Interviewer: The target is a response regulator transcription factor from Actinomycetes, possibly just one domain of it: PGRTTLAPAVADRLMQRLRSPHSSLTQRETEVLSLVAEGLSNQGIGRRLHLTEGTVKSHLARIFAKLGVESRTAAVATATDLGLIRR

The starting antibody Fv is: VH: QVQLVQSGAEVKKPGSSVKVSCKASGGTFSDSLSSWVRQAPGQGLEWMGRIILTFGMANYAQKFQGRVTITADKSTSTAYMELSSLRSEDTAVYYCARLTGFEDIFDNDPPVAVWGQGTAVTVSS VL: DIQMTQSPSSLSASVGDRVTITCRASQSIYKDLSWYQQKPGKAPKLLIYAAKNLQSGVPSRFSGSGSGTDFTLTITSLQPEDFATYYCQQRFIAPTTFGQGTKVEIK

Structure prediction before any mutation:
Amino acid sequence: PGRTTLAPAVADRLMQRLRSPHSSLTQRETEVLSLVAEGLSNQGIGRRLHLTEGTVKSHLARIFAKLGVESRTAAVATATDLGLIRR
Amino acid sequence: QVQLVQSGAEVKKPGSSVKVSCKASGGTFSDSLSSWVRQAPGQGLEWMGRIILTFGMANYAQKFQGRVTITADKSTSTAYMELSSLRSEDTAVYYCARLTGFEDIFDNDPPVAVWGQGTAVTVSS
Amino acid sequence: DIQMTQSPSSLSASVGDRVTITCRASQSIYKDLSWYQQKPGKAPKLLIYAAKNLQSGVPSRFSGSGSGTDFTLTITSLQPEDFATYYCQQRFIAPTTFGQGTKVEIK
Repeated sequence: PGRTTLAPAVADRLMQRLRSPHSSLTQRETEVLSLVAEGLSNQGIGRRLHLTEGTVKSHLARIFAKLGVESRTAAVATATDLGLIRR
Repeated sequence: QVQLVQSGAEVKKPGSSVKVSCKASGGTFSDSLSSWVRQAPGQGLEWMGRIILTFGMANYAQKFQGRVTITADKSTSTAYMELSSLRSEDTAVYYCARLTGFEDIFDNDPPVAVWGQGTAVTVSS
Repeated sequence: DIQMTQSPSSLSASVGDRVTITCRASQSIYKDLSWYQQKPGKAPKLLIYAAKNLQSGVPSRFSGSGSGTDFTLTITSLQPEDFATYYCQQRFIAPTTFGQGTKVEIK
């Protein structure tokens, strides 16, 4: 298909890092990322989760740091490939 | 407007450490990445690592894992890169770069890449 | 790690020429590719982000295209100030690796 899975070495290294308790996605971060995958803006996510836009940005920054990504597209693609979020 | 000023050139002996500073002026500290890239003489650009300035969370290239530490001090708007156990092949110009935002964190705001002037580090016996 | 392979390693061109530089990723990086220009003794300068978006202040003769694994930087009418080395960088996942560079020299 048009989506390519992460190369095995890249996926293994990331999964190893994510096993640390301080580096795994929290439940809130998973919720935020799932809404990103649905196409919601930061404001839309904030309205849905009753968070300020600033708090949403903070969650995204943590998600990006934990996954080692620098975009919403990369975050969704990576998390989906690793089974951290669905759909 | 935003400028990154790096600490001055250094000459180091093998086995020692170097700590390069990167001070931002004219912009906000909290919504960018501090990335570190080096360039050996006559060679290309090599990504070393980055820190998410808001939370102090860093990622490093595997090649430097265990030898590099990237930190930030919000109060002085300064990021630091420390490389230990220096070898002659660490001779390079070290650059810091700041982005004013992740494209998608800010709902498709374009990233602004600002680079420091570079810090020459020479490792010789 | 995602390998970024640029071609050619160098090229010679004249003012006014159309120049094309390619960059291939070892896996899909979607659109998360940046192009940089670097002149001797200077820091790199961002030209293109997210594969095709021109950074503010960059002349319109520069353009980028591609997605997935294959990307292209095009300079449609080379100017004297464009003789430099060009790098691609994937910004999909850390380590956010660079291509080896393409040196554009005056013929």

Where does it sit?

Designer: VH covers the target's helical stretch from K57 to A65 and reaches N42. VL meets the N-terminal loop and the region from G68 to A77. Binder residues carry a VH or VL label, target residues have none, and numbering is sequential along each chain. All structures and outcomes here are computed, with no experiment behind them.

Interviewer: How is predicted binding affected by VL R91->H with VL T96->Y?

Designer: Negatively. VL R91's salt bridge to E70 becomes a hydrogen bond. The tyrosine bonds to the backbone of G68 and V69, but VH loses contacts with F64 and A65. Either substitution could be responsible, and the starting design remains the reference.

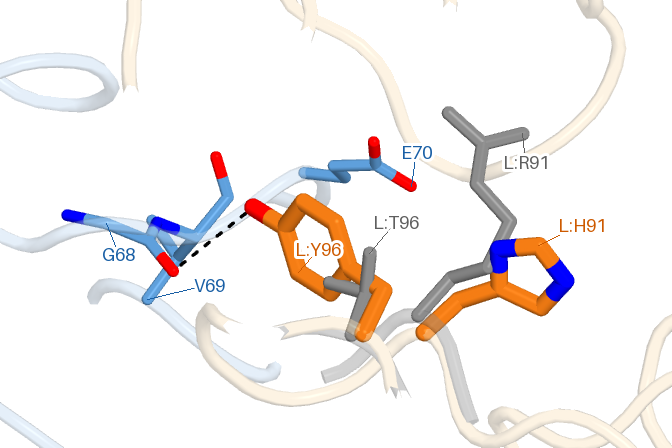
VL T96->Y and R91->H beside G68, V69 and E70, with old side chains gray, new ones orange and target residues blue. The close-ups each come from a single predicted structure, whose polar contacts are dashed; the text goes by what most predictions agree on, which may be fewer bonds.

Interviewer: What's the predicted binding outcome of VH E103->L?

Designer: An improvement, making this the reference. The glutamate has no lasting contact, whereas leucine settles against L60, A61 and F64, a hydrophobic patch that probably suits it better. Its backbone takes over the hydrogen bond to N42 from VH I105, and VH D31 and D104 gain salt bridges to K57.

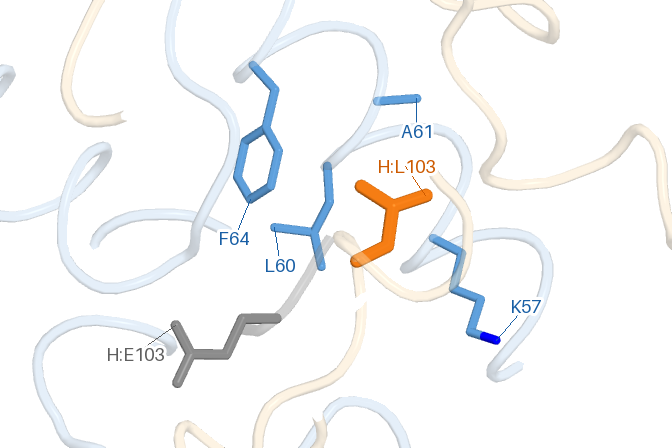
VH E103->L near K57, L60, A61 and F64, with the old binder overlaid on the new pose.

Interviewer: Does the variant with VH I52->V and VL D32->E hold the target more tightly?

Designer: Seemingly not; its modelled grip stays similar. The smaller valine keeps A65 but loses A61 and F64, while the longer glutamate hydrogen-bonds to S71. These may offset each other. Neither is kept.

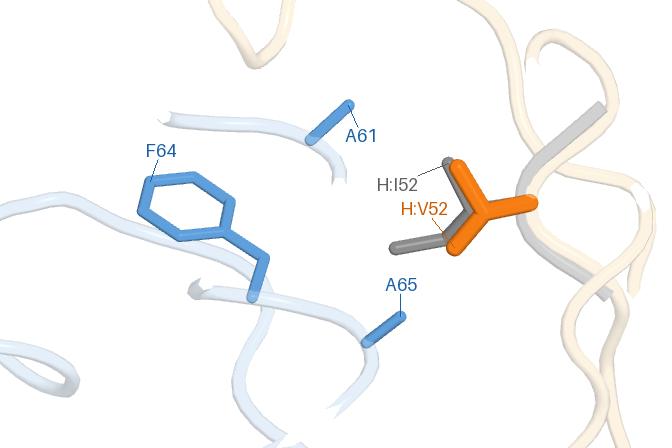
VH I52->V beside A61, F64 and A65.

Interviewer: Is the VH I105->Y variant a stronger binder than the reference?

Designer: No, it's predicted to be equivalent. Isoleucine rests against S41 and R72, while tyrosine only grazes S71. Those contacts apparently matter little, and isoleucine stays.

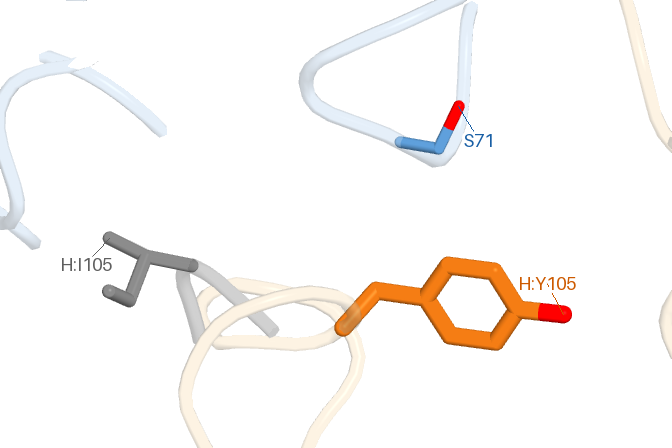
VH I105->Y near S71, with the old binder overlaid on the new pose.

Interviewer: What's your verdict on VL D32->F with VL I93->L: help, hindrance or neither?

Designer: A help to predicted binding, and both enter the reference. The aspartate only skims S71 and A74, while phenylalanine lies against T73 and A74, plausibly covering their methyl groups. VL 93 exchanges V10 and V69 for G68. I can't divide the credit from this pair.

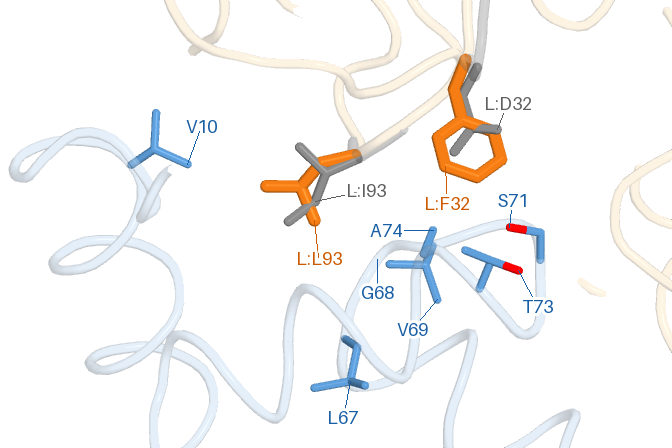
VL I93->L and D32->F among V10, G68, V69, S71, T73 and A74.

Interviewer: How does VH I105->D affect computed binding?

Designer: It doesn't, really, so we keep the reference. Isoleucine now just brushes R72. Aspartate forms a salt bridge with it and hydrogen-bonds to N42, but also approaches the negative E53. Repulsion and the cost of shedding water may cancel the gains.

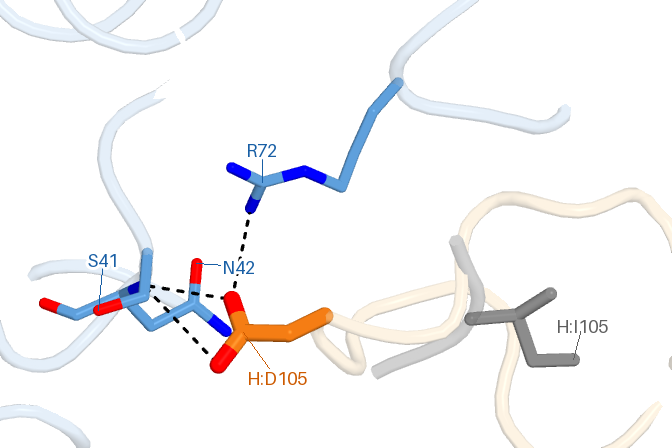
VH I105->D near S41, N42 and R72, with the old binder overlaid on the new pose.

Interviewer: What comes of combining VL Y30->G, R91->S, F92->L and T96->S?

Designer: A reduction in predicted binding, so none is kept. Glycine gives up A77, leucine trades L6 for T4, and VL S28 gains backbone hydrogen bonds with R3 and T5. VL 96 remains marginal. I suspect VL S91, which loses the salt bridge to E70, though it isn't tested alone.

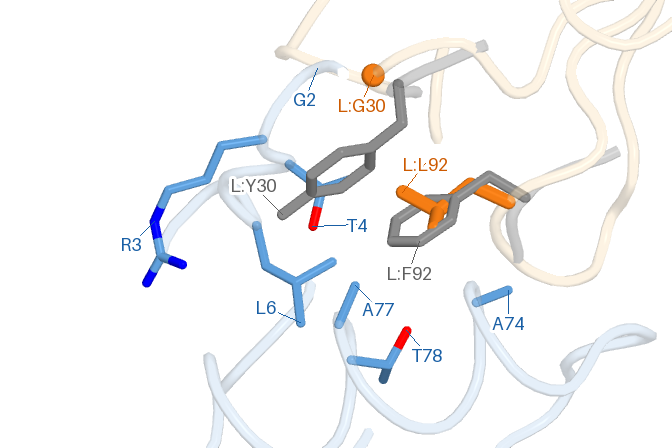
VL F92->L and Y30->G near R3, T4, L6, A74 and A77.

Interviewer: Does VL Y30->G with VL F32->D give a tighter hold?

Designer: Seemingly not; the modelled grip loosens, and the reference stands. Removing both rings uncovers T73 and weakens contact with A74. VL F92 picks up A77 from the tyrosine, but apparently that isn't enough.

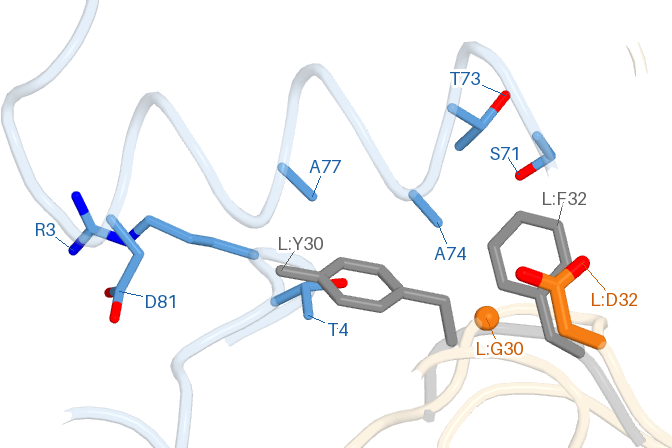
VL F32->D and Y30->G near T4, S71, T73, A74 and A77.

Interviewer: Is a variant with VH F55->I and VL T96->W stronger than the reference?

Designer: No, equivalent in the predictions, and we leave it. Isoleucine keeps R62 and swaps A65 for A61. Tryptophan spreads over G68, V69 and E70, where threonine hardly reaches, but VL L93 loses G68. Contact seems mostly redistributed.

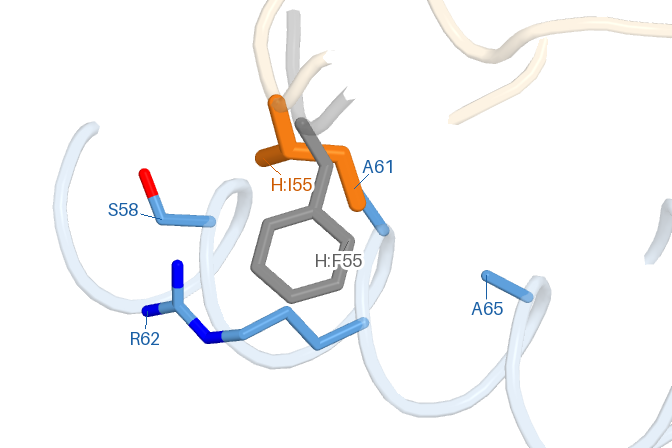
VH F55->I beside S58, A61, R62 and A65.

Interviewer: Would you call VH D31->H with VH D104->Q a help, a hindrance or neither?

Designer: Neither, going by the model, so both aspartates stay. Their salt bridges to K57 disappear: histidine leans on the lysine, and glutamine makes only glancing contacts. Removing the negative charge near E53 may compensate.

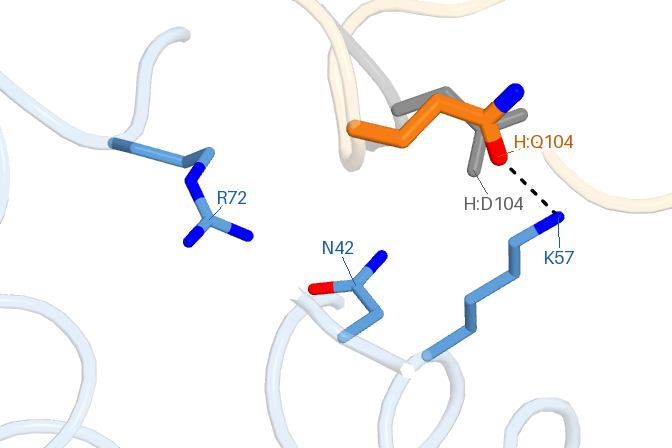
VH D104->Q near N42, K57 and R72.

Interviewer: How does predicted binding respond to VH D104->S and F106->H, plus VL F32->Y and A94->V?

Designer: It hardly moves, and the reference holds. Serine keeps the N42 hydrogen bond without the charge, and histidine loses already faint contacts. Tyrosine stays against A74 and adds hydrogen bonds there and to T73. Valine preserves the bond to G68, which runs between backbones.

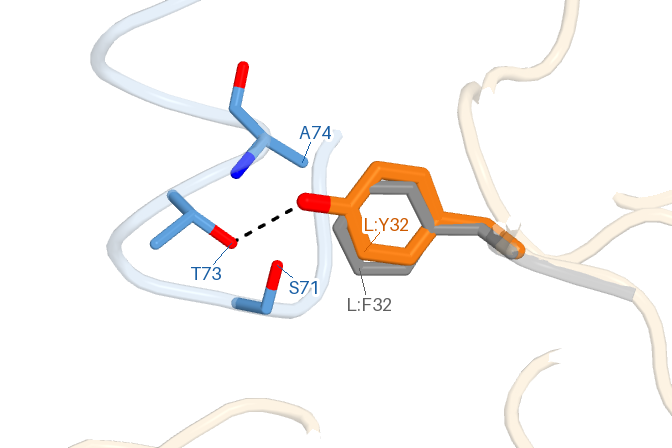
VL F32->Y beside S71, T73 and A74.

Interviewer: What's the outcome of VH T54->L and D104->S, with VL Y30->G and F92->L?

Designer: A predicted improvement, and all four join the reference. VH L54 lies along S58 and A61, where threonine only grazes A61, and VH S104 retains N42. VL G30 and L92 give up A77 and L6, but may let CDR-L1 approach the N-terminal loop, since VL S28 again bonds to R3 and T5. This time VL R91 is retained. No single substitution can claim the gain.

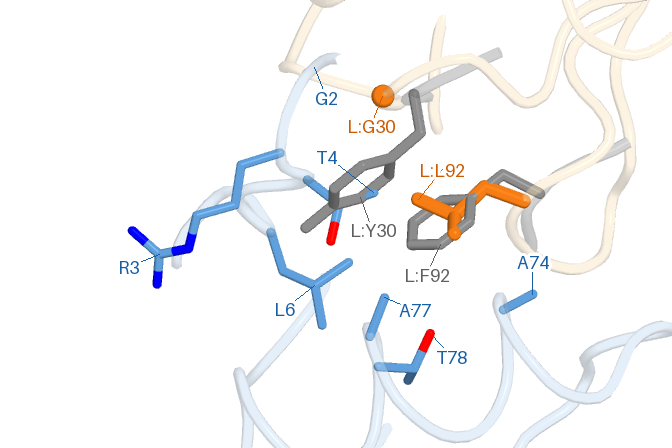
VL F92->L and Y30->G near R3, T4, L6, A74 and A77.

Interviewer: Does the hold tighten with VH D31->P, N59->I and F102->S, plus VL L93->T?

Designer: Seemingly not; the predicted grip loosens greatly, so we discard them. Proline loses the K57 salt bridge, isoleucine cannot make the side-chain hydrogen bond to A65's backbone, and serine abandons F64 and E70. VH L54 also loses its contacts, and VH L103 its bond to N42. Threonine bonds to the L67 and G68 backbone, but the disruption across VH probably outweighs that.

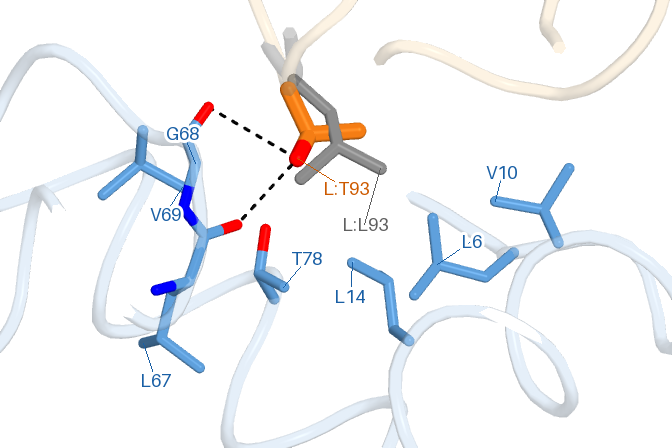
VL L93->T near V10, L67, G68 and V69.

Interviewer: Is the variant with VH L54->N and S104->Q, plus VL S28->A and R91->S, stronger than the reference?

Designer: No, it's predicted to be weaker, and is dropped. Asparagine leaves S58 and A61, while glutamine swaps N42 for K57. Alanine keeps the backbone bond to T5 but lacks the hydroxyl for R3. VL S91 loses E70, although VH R50 gains a salt bridge there. Several losses could contribute.

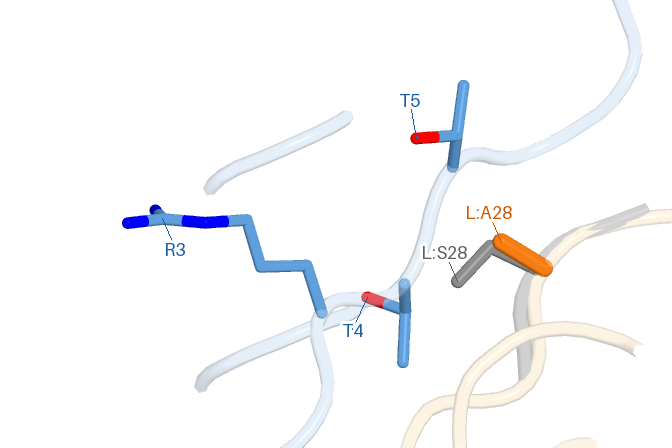
VL S28->A beside R3, T4 and T5.

Interviewer: And your verdict on VL G30->Y, F32->D, L92->F and L93->I?

Designer: A hindrance to predicted binding. This restores the starting VL, recovering contacts with L6, V10, V69 and A77. But VL 32 no longer covers T4 and T73, and VL S28 loses its bonds to R3 and T5. The reference's VL substitutions therefore appear useful as a group.

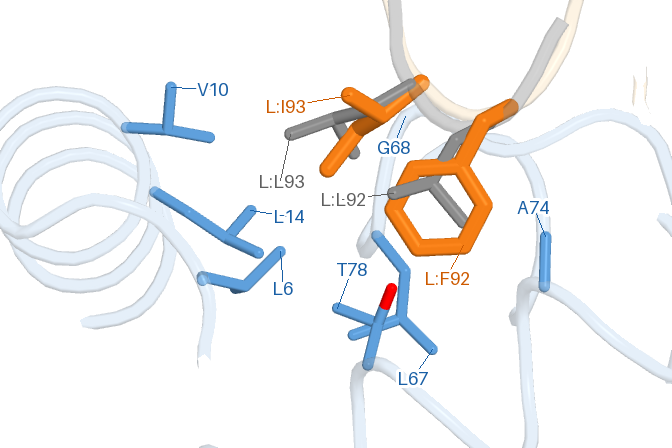
VL L92->F and L93->I near L6, V10, G68 and A74.

Interviewer: Which design is best overall?

Designer: The current reference, with VH T54->L, E103->L and D104->S, and VL Y30->G, D32->F, F92->L and I93->L. It is predicted to bind far better than the start, with a confidently modelled interface: VH: QVQLVQSGAEVKKPGSSVKVSCKASGGTFSDSLSSWVRQAPGQGLEWMGRIILLFGMANYAQKFQGRVTITADKSTSTAYMELSSLRSEDTAVYYCARLTGFLSIFDNDPPVAVWGQGTAVTVSS VL: DIQMTQSPSSLSASVGDRVTITCRASQSIGKFLSWYQQKPGKAPKLLIYAAKNLQSGVPSRFSGSGSGTDFTLTITSLQPEDFATYYCQQRLLAPTTFGQGTKVEIK

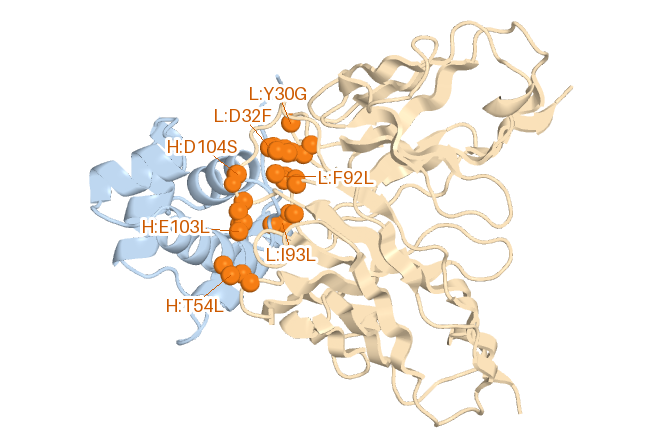
The final complex, with the target pale blue, the binder pale orange and side chains differing from the start as orange spheres.

Interviewer: What does this target want from a binder?

Designer: The predictions favor hydrophobic side chains along the K57 to A65 helix. Leucine at VH 103 has the clearest evidence, while VH L54 and F102 have support only from combined substitutions. They also favor an aromatic at VL 32 over T73 and A74, arginine at VL 91 facing E70, and hydrogen bonds to N42 and the backbone of A65 and G68. VL G30 with L92 appears to help VL S28 engage the N-terminal loop.

VH 105 tolerates varied chemistry, and VH 104 needs no charge. Avoid glutamate at VH 103, and be wary of returning aspartate to VL 32, replacing VL R91, or trading the hydrophobic VH contacts for small polar side chains.